A nanobody on the tryptophan-rich helices of a geranylgeranyl transferase beta subunit

The surface covered by this binder is a patch of helices and loops where exposed tryptophans sit among acidic residues, with prolines and further charges around the edge. It belongs to the beta subunit of geranylgeranyl transferase type-2 from Endopterygota, part of an enzyme that attaches lipid anchors to Rab proteins. The binder is a nanobody, a single antibody domain that makes contact through three loops, CDR1 to CDR3, and some of its framework. All the structures and binding outcomes below are computational predictions: each design was judged from its modelled complex, and nothing was measured in a laboratory.

Target sequence: MTLSLIQRLDAINVTKAVDFVLTCMNFDGGFGSRPGSESHAGLIYCCVGTLSICKRMDALHADELAWWLCERQLPSGGLNGRPEKLPDLCYSWWVMSSLSMLNRIHWVDKNNLEQFILASQDAETGGFSDRPGNITDPFHTLFGLAGLSLLGNTSIKRVNPTYCMPQETIDRLKLEPQILHI
Starting nanobody sequence: QVQLQESGGGLVQAGGSLRLSCTVSGRTSPDYSSGWFRQAAGKGREFVAAMLRSRGYGYHTDSVKGRFTISKDSAKNTMYLQMNSLKPEDTAVYYCAHRTLDPERKPGVLEFNWGQGTQVTVSS

Predicted starting complex, target first:
């Protein structure tokens, strides 16, 4: 991701980087930290982002992965990073950005997720927390806003799912991460 | 161990309808999702539809959207695929799939369980 932003992908062996990422793919279509490790939404974002930057999104099992990702949504509307964990607002970015790169963001209940994100904003400070009622911080504030942008909130600039930056900046830099077409 | 049995396949004329059933037996985790895949001769297995167990609605691939409807009867442990306006390109073996926790409980690991498949043939 960093080398792509400064436009120096030629400084690395892209083929070997892709091959390594694919060794981390599990049979559920997700990715772990190393071969045989359990799938996790944060690592999926890193792996999908790598394939998006390297133009190898064809190597994904996109339907199985999107199915795994949309299962992160809990009855509260919030998302977890893997089965049986509590929701955390940061997965409004990790899961949703991955689904956006897969062109399958509509597999999540957008209204229910938006309600969870907004409930995680503290009315006094304006910051966002990991879940409703907890202490706010800049980490969750960024990913709460980025999640709302991916959900189509028009009062916030549109965010690119691969780089987590304003789409205008990505367009101006002429960066073209691969986004799957349906 | 989870076991899945598909039924309802067969030969049908283009424009016709079929209803596939998938009955789940054995002990399952109550909260994981089920879906349908298909495999045409000489092609890879492709996703058709999935049902989230907690949401009560399904996702459908674009080629079948509006024609196929996934549904579930939890009382009968049965999932259905209603297939309307069938086309010759829908000819395939249809597999139901059930995703559940590994019986030996590795955190965050889900297992696919597949049925034997049921043949659907759509004649022109």
């Amino acid at each position: 991701m960093t080398l792509s932003l400064i436009q120096r992908l030629d400084a690395i062996n892209v083929t070997k980087a892709v091959d390594f990422v694919l060794t981390c793919m599990n049979f559920d279509g997700g990715f772990g930290s190393r071969p045989g490790s359990e799938s996790h939404a944060g690592l999926i974002y890193c792996c999908v982002g790598t394939l998006s930057i390297c133009k190898r999104m064809d190597a994904l099992h996109a339907d199985e992965l999107a199915w795994w990702l949309c299962e992160r949504q809990l009855p509260s509307g919030g998302l977890n990073g893997r089965p049986e964990k509590l929701p955390d607002l940061c997965y409004s970015w990790w899961v949703m950005s991955s689904l956006s790169m897969l062109n399958r963001i509509h597999w999540v209940d957008k209204n229910n997720l938006e309600q969870f994100i907004l409930a995680s904003q503290d009315a006094e400070t304006g910051g966002f927390s990991d879940r409703p009622g907890n202490i706010t911080d800049p980490f969750h504030t960024l990913f709460g806003l980025a999640g709302l942008s991916l959900l189509g909130n028009t009062s916030i600039k549109r965010v690119n799912p691969t780089y987590c930056m304003p789409q205008e900046t990505i367009d101006r830099l002429k960066l073209e991460p691969q986004i799957l077409h349906i | 161990q989870v076991q899945l049995q598909e039924s309802g396949g067969g030969l049908v004329q283009a424009g016709g309808s079929l209803r596939l059933s998938c009955t789940v037996s054995g002990r399952t985790s109550p909260d994981y999702s089920s879906g349908w895949f298909r495999q045409a001769a000489g092609k890879g297995r492709e996703f058709v539809a999935a049902m989230l167990r907690s949401r009560g609605y399904g996702y459908h691939t674009d080629s079948v959207k509006g024609r196929f409807t996934i549904s579930k009867d939890s009382a009968k442990n049965t999932m259905y695929l209603q297939m309307n306006s069938l086309k010759p390109e829908d000819t395939a073996v249809y597999y139901c799939a059930h995703r559940t926790l590994d019986p030996e409980r590795k955190p965050g690991v889900l297992e696919f369980n597949w049925g034997q498949g049921t043949q659907v043939t759509v004649s022109s």

Residues are numbered sequentially along each chain. In the starting model, the target's Trp67 was the center of the site, touched by the binder's Ser33, Phe37, Ala50, Arg99 and Phe112. Arg99 also formed a salt bridge with the target's Glu71, and Ser33 hydrogen-bonded to that same glutamate. Elsewhere, binder Tyr59 lay against Cys70 and Trp107, and Leu110 touched Pro83. Each design below was compared with the parent sequence, meaning the best one so far.

The first design carried p.Ser33Phe in CDR1 and p.Ala97Trp in CDR3. Seemingly, its affinity for the target was far lower than the parent's. Ser33 had used its small polar side chain against Trp67 and Glu71, while Ala97 only grazed Trp67. With both replaced, the model no longer placed the binder with confidence. Two bulky rings may have been too much for this spot, though the pair cannot be separated. The parent stayed unchanged.

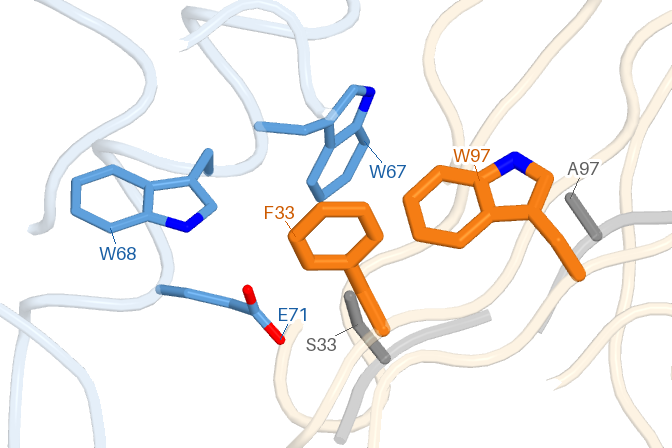
Close-up of p.Ser33Phe and p.Ala97Trp, with the old side chains gray, the new ones orange and the target's Trp67, Trp68 and Glu71 blue. Each close-up shows one of several predicted models, with close polar atoms joined by dashes; the text counts only contacts that most of the models share.

Next came p.Ser33Gln with p.Tyr57Ala in CDR2, a pair classed by prediction as affinity-neutral. Gln33 still touched Trp67 and Glu71 but lost the serine's hydrogen bond. Tyr57 had made only marginal contact near Trp107, Val108 and Asp109, and Ala57 made none that lasted. Glutamine is polar like serine, which may be why it was tolerated. The parent was kept.

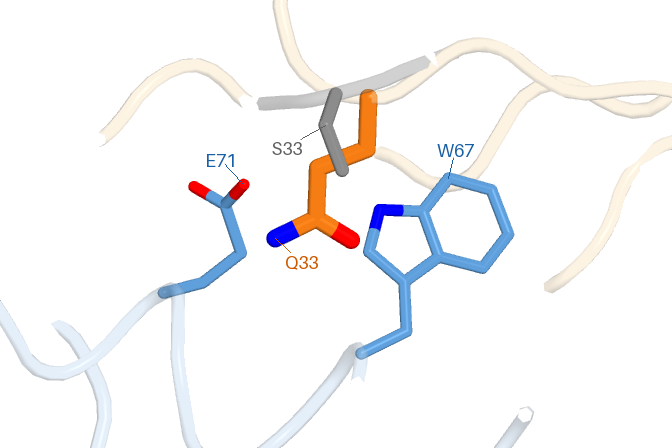
Close-up of p.Ser33Gln beside the target's Trp67 and Glu71.

The following design combined p.Tyr32Phe in CDR1 with p.Pro107Arg in CDR3; binding to the target held steady, per model. Residue 32 had no steady contact with the target in either form. Pro107 had skimmed Glu38 and Arg82, and Arg107 found no stable partner. Both positions seem peripheral here, which would fit the small effect. Neither mutation was carried forward.

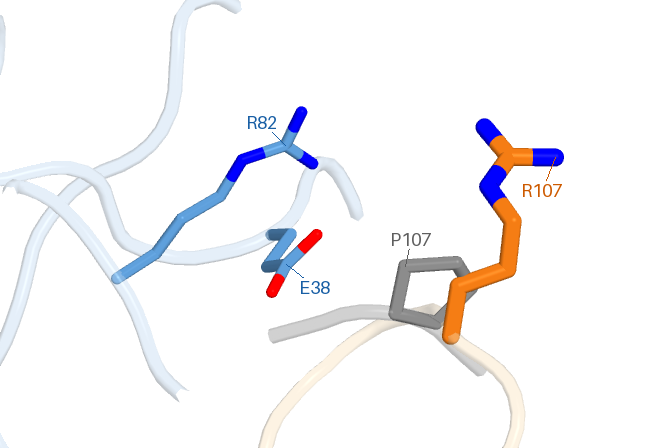
Close-up of p.Pro107Arg near the target's Glu38 and Arg82.

In p.Tyr59Ser with p.Arg99Tyr, changes to CDR2 and CDR3, the modelled complex bound less tightly than the parent. Tyr59 had rested on Cys70 and Trp107 and hydrogen-bonded to the backbone of Trp107; Ser59 reached nothing steadily. Tyr99 kept contact with Trp67 and Glu71 but lost Trp68 and the salt bridge. The binder also shifted. Lost aromatic surface and lost charge pairing may both have contributed, and the parent remained in place.

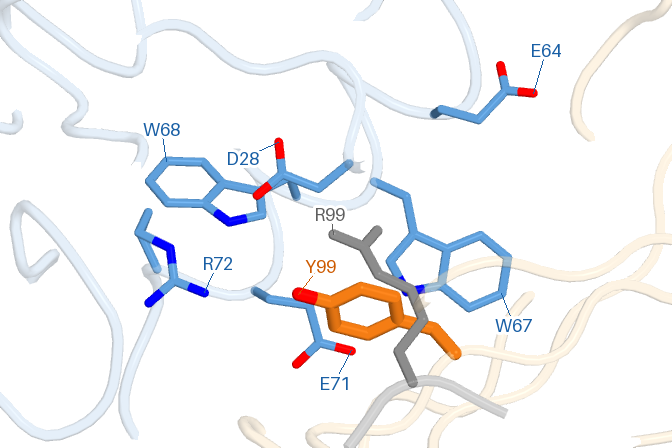
Close-up of p.Arg99Tyr among the target's Trp67, Trp68 and Glu71.

The same tyrosine at 99 was then joined by p.Tyr59Arg and p.Leu110Ile. This p.Tyr59Arg, p.Arg99Tyr, p.Leu110Ile variant was likely to bind the target far less avidly than the parent. The model gave no trustworthy placement, so the new contacts cannot be read. What the parent had at these positions is clear: the tyrosine's contact with Cys70 and Trp107, the arginine's pairing with Glu71, and the leucine's place on Pro83. The blame cannot be divided among the three, and none was kept.

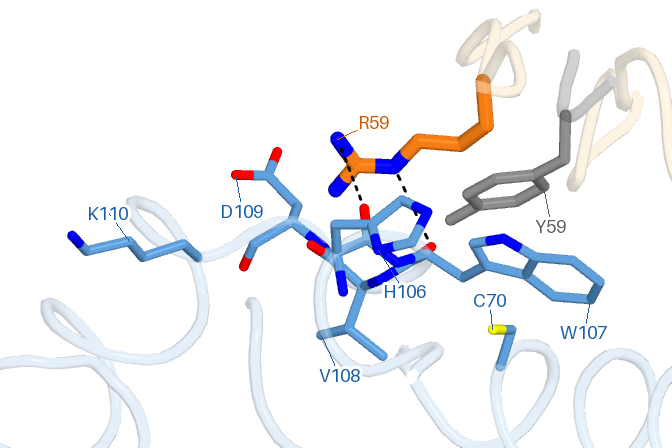
Close-up of p.Tyr59Arg near the target's Cys70, Trp107 and Asp109.

A single mutation, p.Leu110Glu in CDR3, followed. Seemingly, its affinity for the target was about the same as the parent's. Glu110 still touched Pro83 and gained a hydrogen bond to Trp68, but its negative charge sat close to the target's Asp28. That benefit and that repulsion may have roughly cancelled. Leucine stayed.

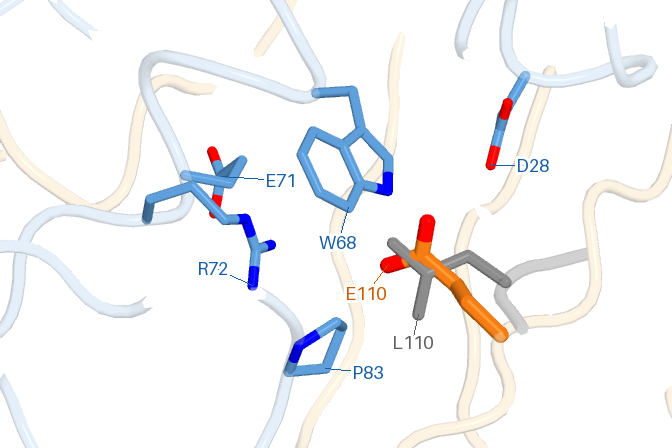
Close-up of p.Leu110Glu with the target's Asp28, Trp68 and Pro83.

Then p.Arg105Ser and p.Leu110Asp, both in CDR3, were made together; the pair was classed by prediction as affinity-reducing. Residue 105 had no steady contact before or after. Asp110 lost the leucine's hold on Pro83 and gained no steady contact in return. Losing that greasy contact is a plausible cause, though the second mutation leaves doubt. The parent was retained.

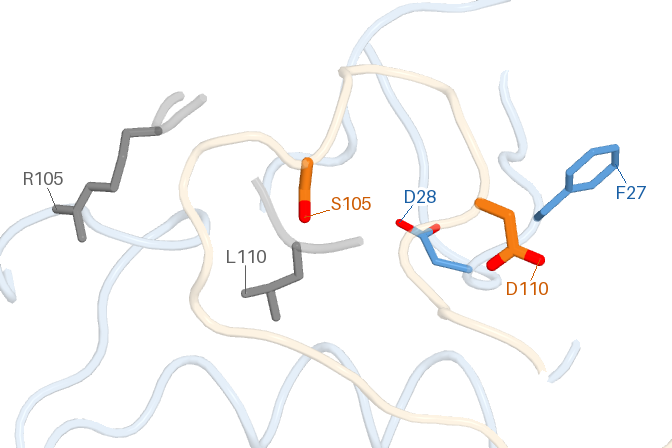
Close-up of p.Leu110Asp and p.Arg105Ser, with the old binder laid onto the new pose and the target's Phe27 and Asp28 shown.

With p.Glu104Tyr in CDR3, binding to the target rose, per model. Neither the glutamate nor the tyrosine had a steady contact with the target in these models, so the contacts do not explain the gain. Tyr104 became part of the parent sequence.

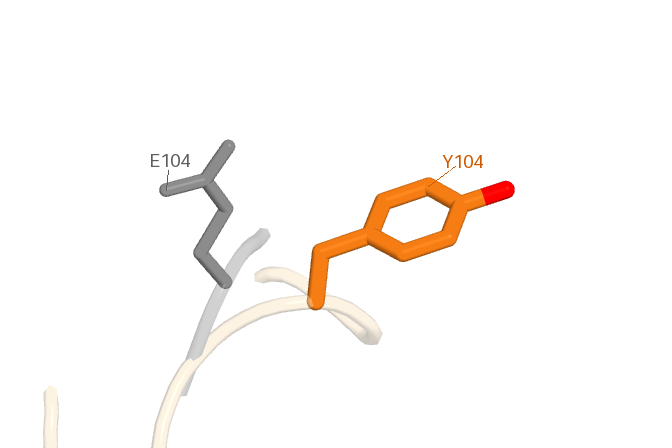
Close-up of p.Glu104Tyr, where no target residue is close enough to be drawn.

On that new parent, p.Leu52Arg in CDR2 gave a modelled complex that bound less tightly. Leu52 had lain against Glu71, whereas Arg52 hydrogen-bonded to the backbone of Trp107. The pose shifted, and hydrogen bonds from Ser33 to Trp67 and from Arg55 to Gln73 disappeared. The new bond may not have repaid those losses. Leu52 was kept.

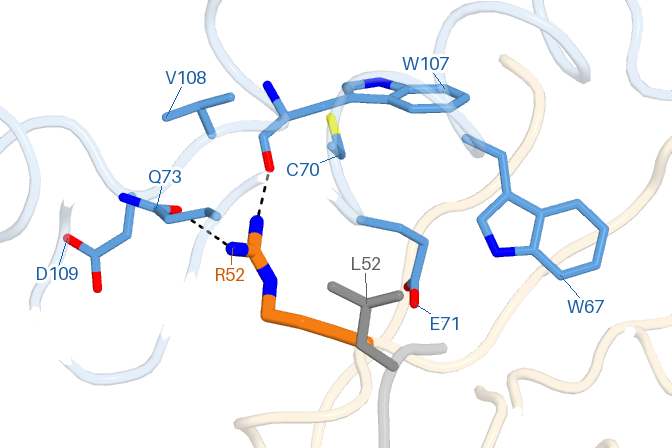
Close-up of p.Leu52Arg near the target's Glu71, Gln73 and Trp107.

The p.Leu110Glu mutation was then made on the Tyr104 parent, where the variant was likely to bind the target less avidly. Glu110 kept Pro83 and formed a salt bridge with Arg72. Elsewhere, Phe47 lost Trp67, Leu52 lost Glu71 and Arg55 lost its bond to Gln73. The new charge pair may not have made up for this loosening, and leucine remained.

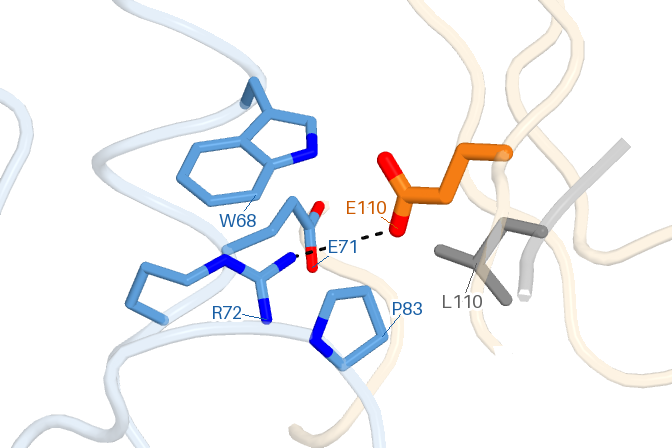
Close-up of p.Leu110Glu with the target's Trp68, Arg72 and Pro83.

The next design brought p.Leu52Arg together with p.Pro103Arg and p.Pro107Gly in CDR3. Seemingly, its affinity for the target was higher than the parent's. Arg52 again bonded to the backbone of Trp107. Arg103, where proline had touched nothing steadily, formed salt bridges with Glu38 and Glu84 despite nearby Arg82, while Gly107 made only slight contact. Arg55 now paired with Asp109. The added pairs of opposite charge may have helped, but the three mutations were not separated. All three joined the parent.

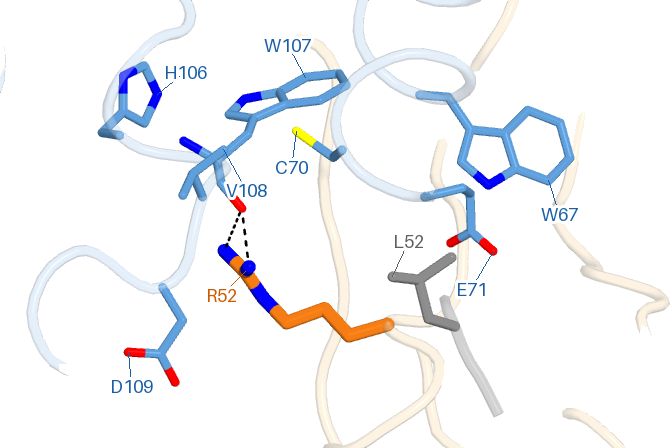
Close-up of p.Leu52Arg near the target's Glu71, Trp107 and Asp109.

Then came p.Ala50Tyr and p.Arg55Leu in CDR2 with p.Arg99Ile in CDR3, a set classed by prediction as strongly affinity-reducing. Tyr50 still touched Trp67. Leu55 lost the salt bridge with Asp109 and moved to Gln73. Ile99 kept Trp67 but lost Trp68 and the hydrogen bond to the backbone of Asp28. The pose shifted, and Ser33 left Trp67. Lost polar anchoring is one possible reason, with no single mutation to blame. The parent stood.

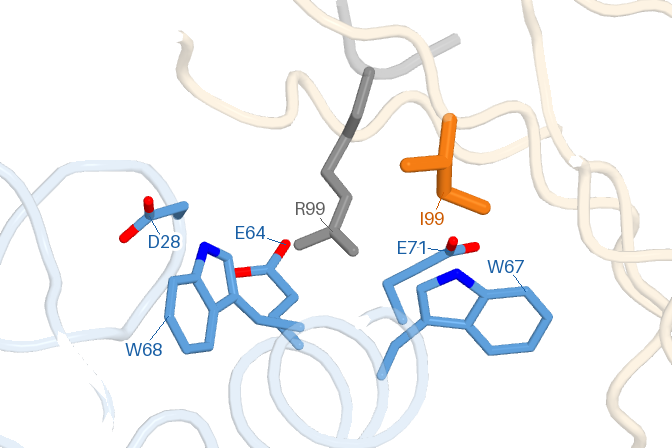
Close-up of p.Arg99Ile among the target's Asp28, Trp67 and Trp68.

With p.Asp31Arg in CDR1, binding to the target dropped, per model. Asp31 had sat near Glu84, a like charge, and Arg31 formed a salt bridge there instead. Even so, Leu110 lost its backbone hydrogen bond to Asp28 and its contact with that residue. The local gain may have cost more nearby. Asp31 was kept.

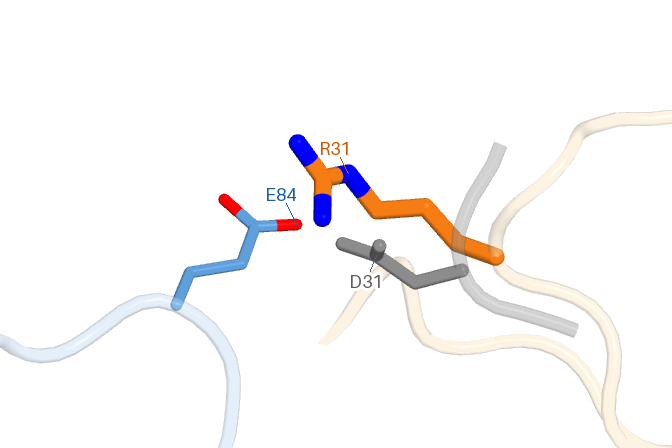
Close-up of p.Asp31Arg beside the target's Glu84.

The p.Leu110Glu mutation, now on the parent with Arg52, Arg103 and Gly107, gave a modelled complex that bound far less tightly. Leu110 had touched Asp28 and Trp68, with its backbone bonded to Asp28; Glu110 had no steady contact. Arg52 also lost the backbone of Trp107. A charged side chain may be a poor substitute for a greasy one here. Leucine stayed again.

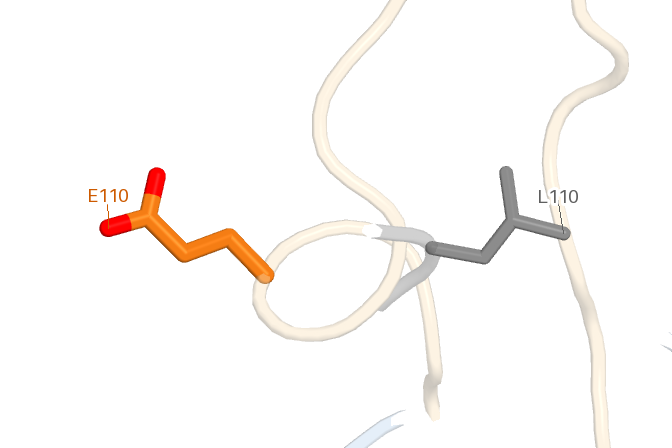
Close-up of p.Leu110Glu, with the old binder laid onto the new pose and no target residue close enough to be drawn.

Another design paired p.Arg55Asp in CDR2 with p.Phe112Ile in CDR3, and the variant was likely to bind the target more avidly than the parent. Asp55 gave up the salt bridge with Asp109 and touched Pro75. Ile112 kept Trp67 and added Glu64. The pose shifted: Arg52 now met Glu71 and Gln73, and the backbone of Phe47 bonded to Asp63. These new contacts may have outweighed the lost pair, but credit cannot be split. Both mutations were kept.

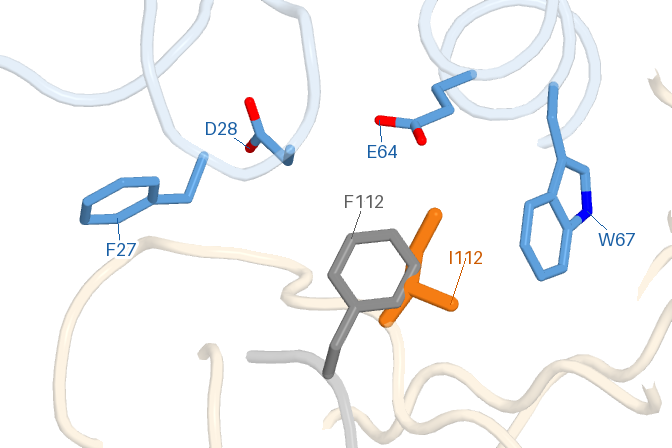
Close-up of p.Phe112Ile near the target's Glu64 and Trp67.

The overall best was therefore this last design, carrying p.Leu52Arg, p.Arg55Asp, p.Pro103Arg, p.Glu104Tyr, p.Pro107Gly and p.Phe112Ile. It was predicted to bind far better than the starting nanobody. In its model, Tyr104 hydrogen-bonded to Glu38 and touched Pro83, and Arg105 formed a salt bridge with Glu84.

Final nanobody sequence: QVQLQESGGGLVQAGGSLRLSCTVSGRTSPDYSSGWFRQAAGKGREFVAAMRRSDGYGYHTDSVKGRFTISKDSAKNTMYLQMNSLKPEDTAVYYCAHRTLDRYRKGGVLEINWGQGTQVTVSS

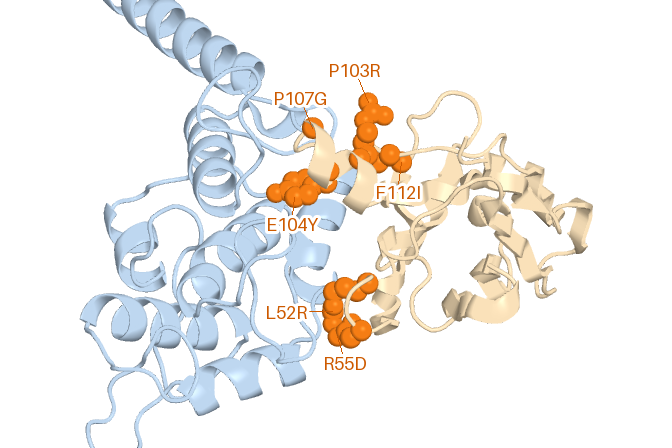
The whole final complex, with the target pale blue, the binder pale orange and the side chains that differ from the start shown as orange spheres.

What this target wants, as far as the predictions favor anything, is a mostly greasy center with polar and charged partners around it. Near Trp67, the final model uses Phe37, Ala50 and Ile112; Phe37 was never varied, Ala50 was changed only in a failed trio, and isoleucine at 112 was accepted alongside Asp55. Position 33 tolerated serine or glutamine, both polar; phenylalanine appeared only in a failed pair. Tyr59, against Cys70 and Trp107, and Arg99, near Trp67 and Trp68, were never replaced without a predicted loss, although always in combination. Leu110 was the clearest case for a greasy residue: glutamate was at best neutral and grew costlier as the parent changed. Tyrosine at 104 was the one gain isolated to a single mutation. Arginine at 52 was unfavorable alone but accepted with Arg103 and Gly107, so its value may depend on its neighbors. The main thing to avoid is chasing one salt bridge at the expense of the surrounding fit, as the models of Arg31 and Glu110 both suggest.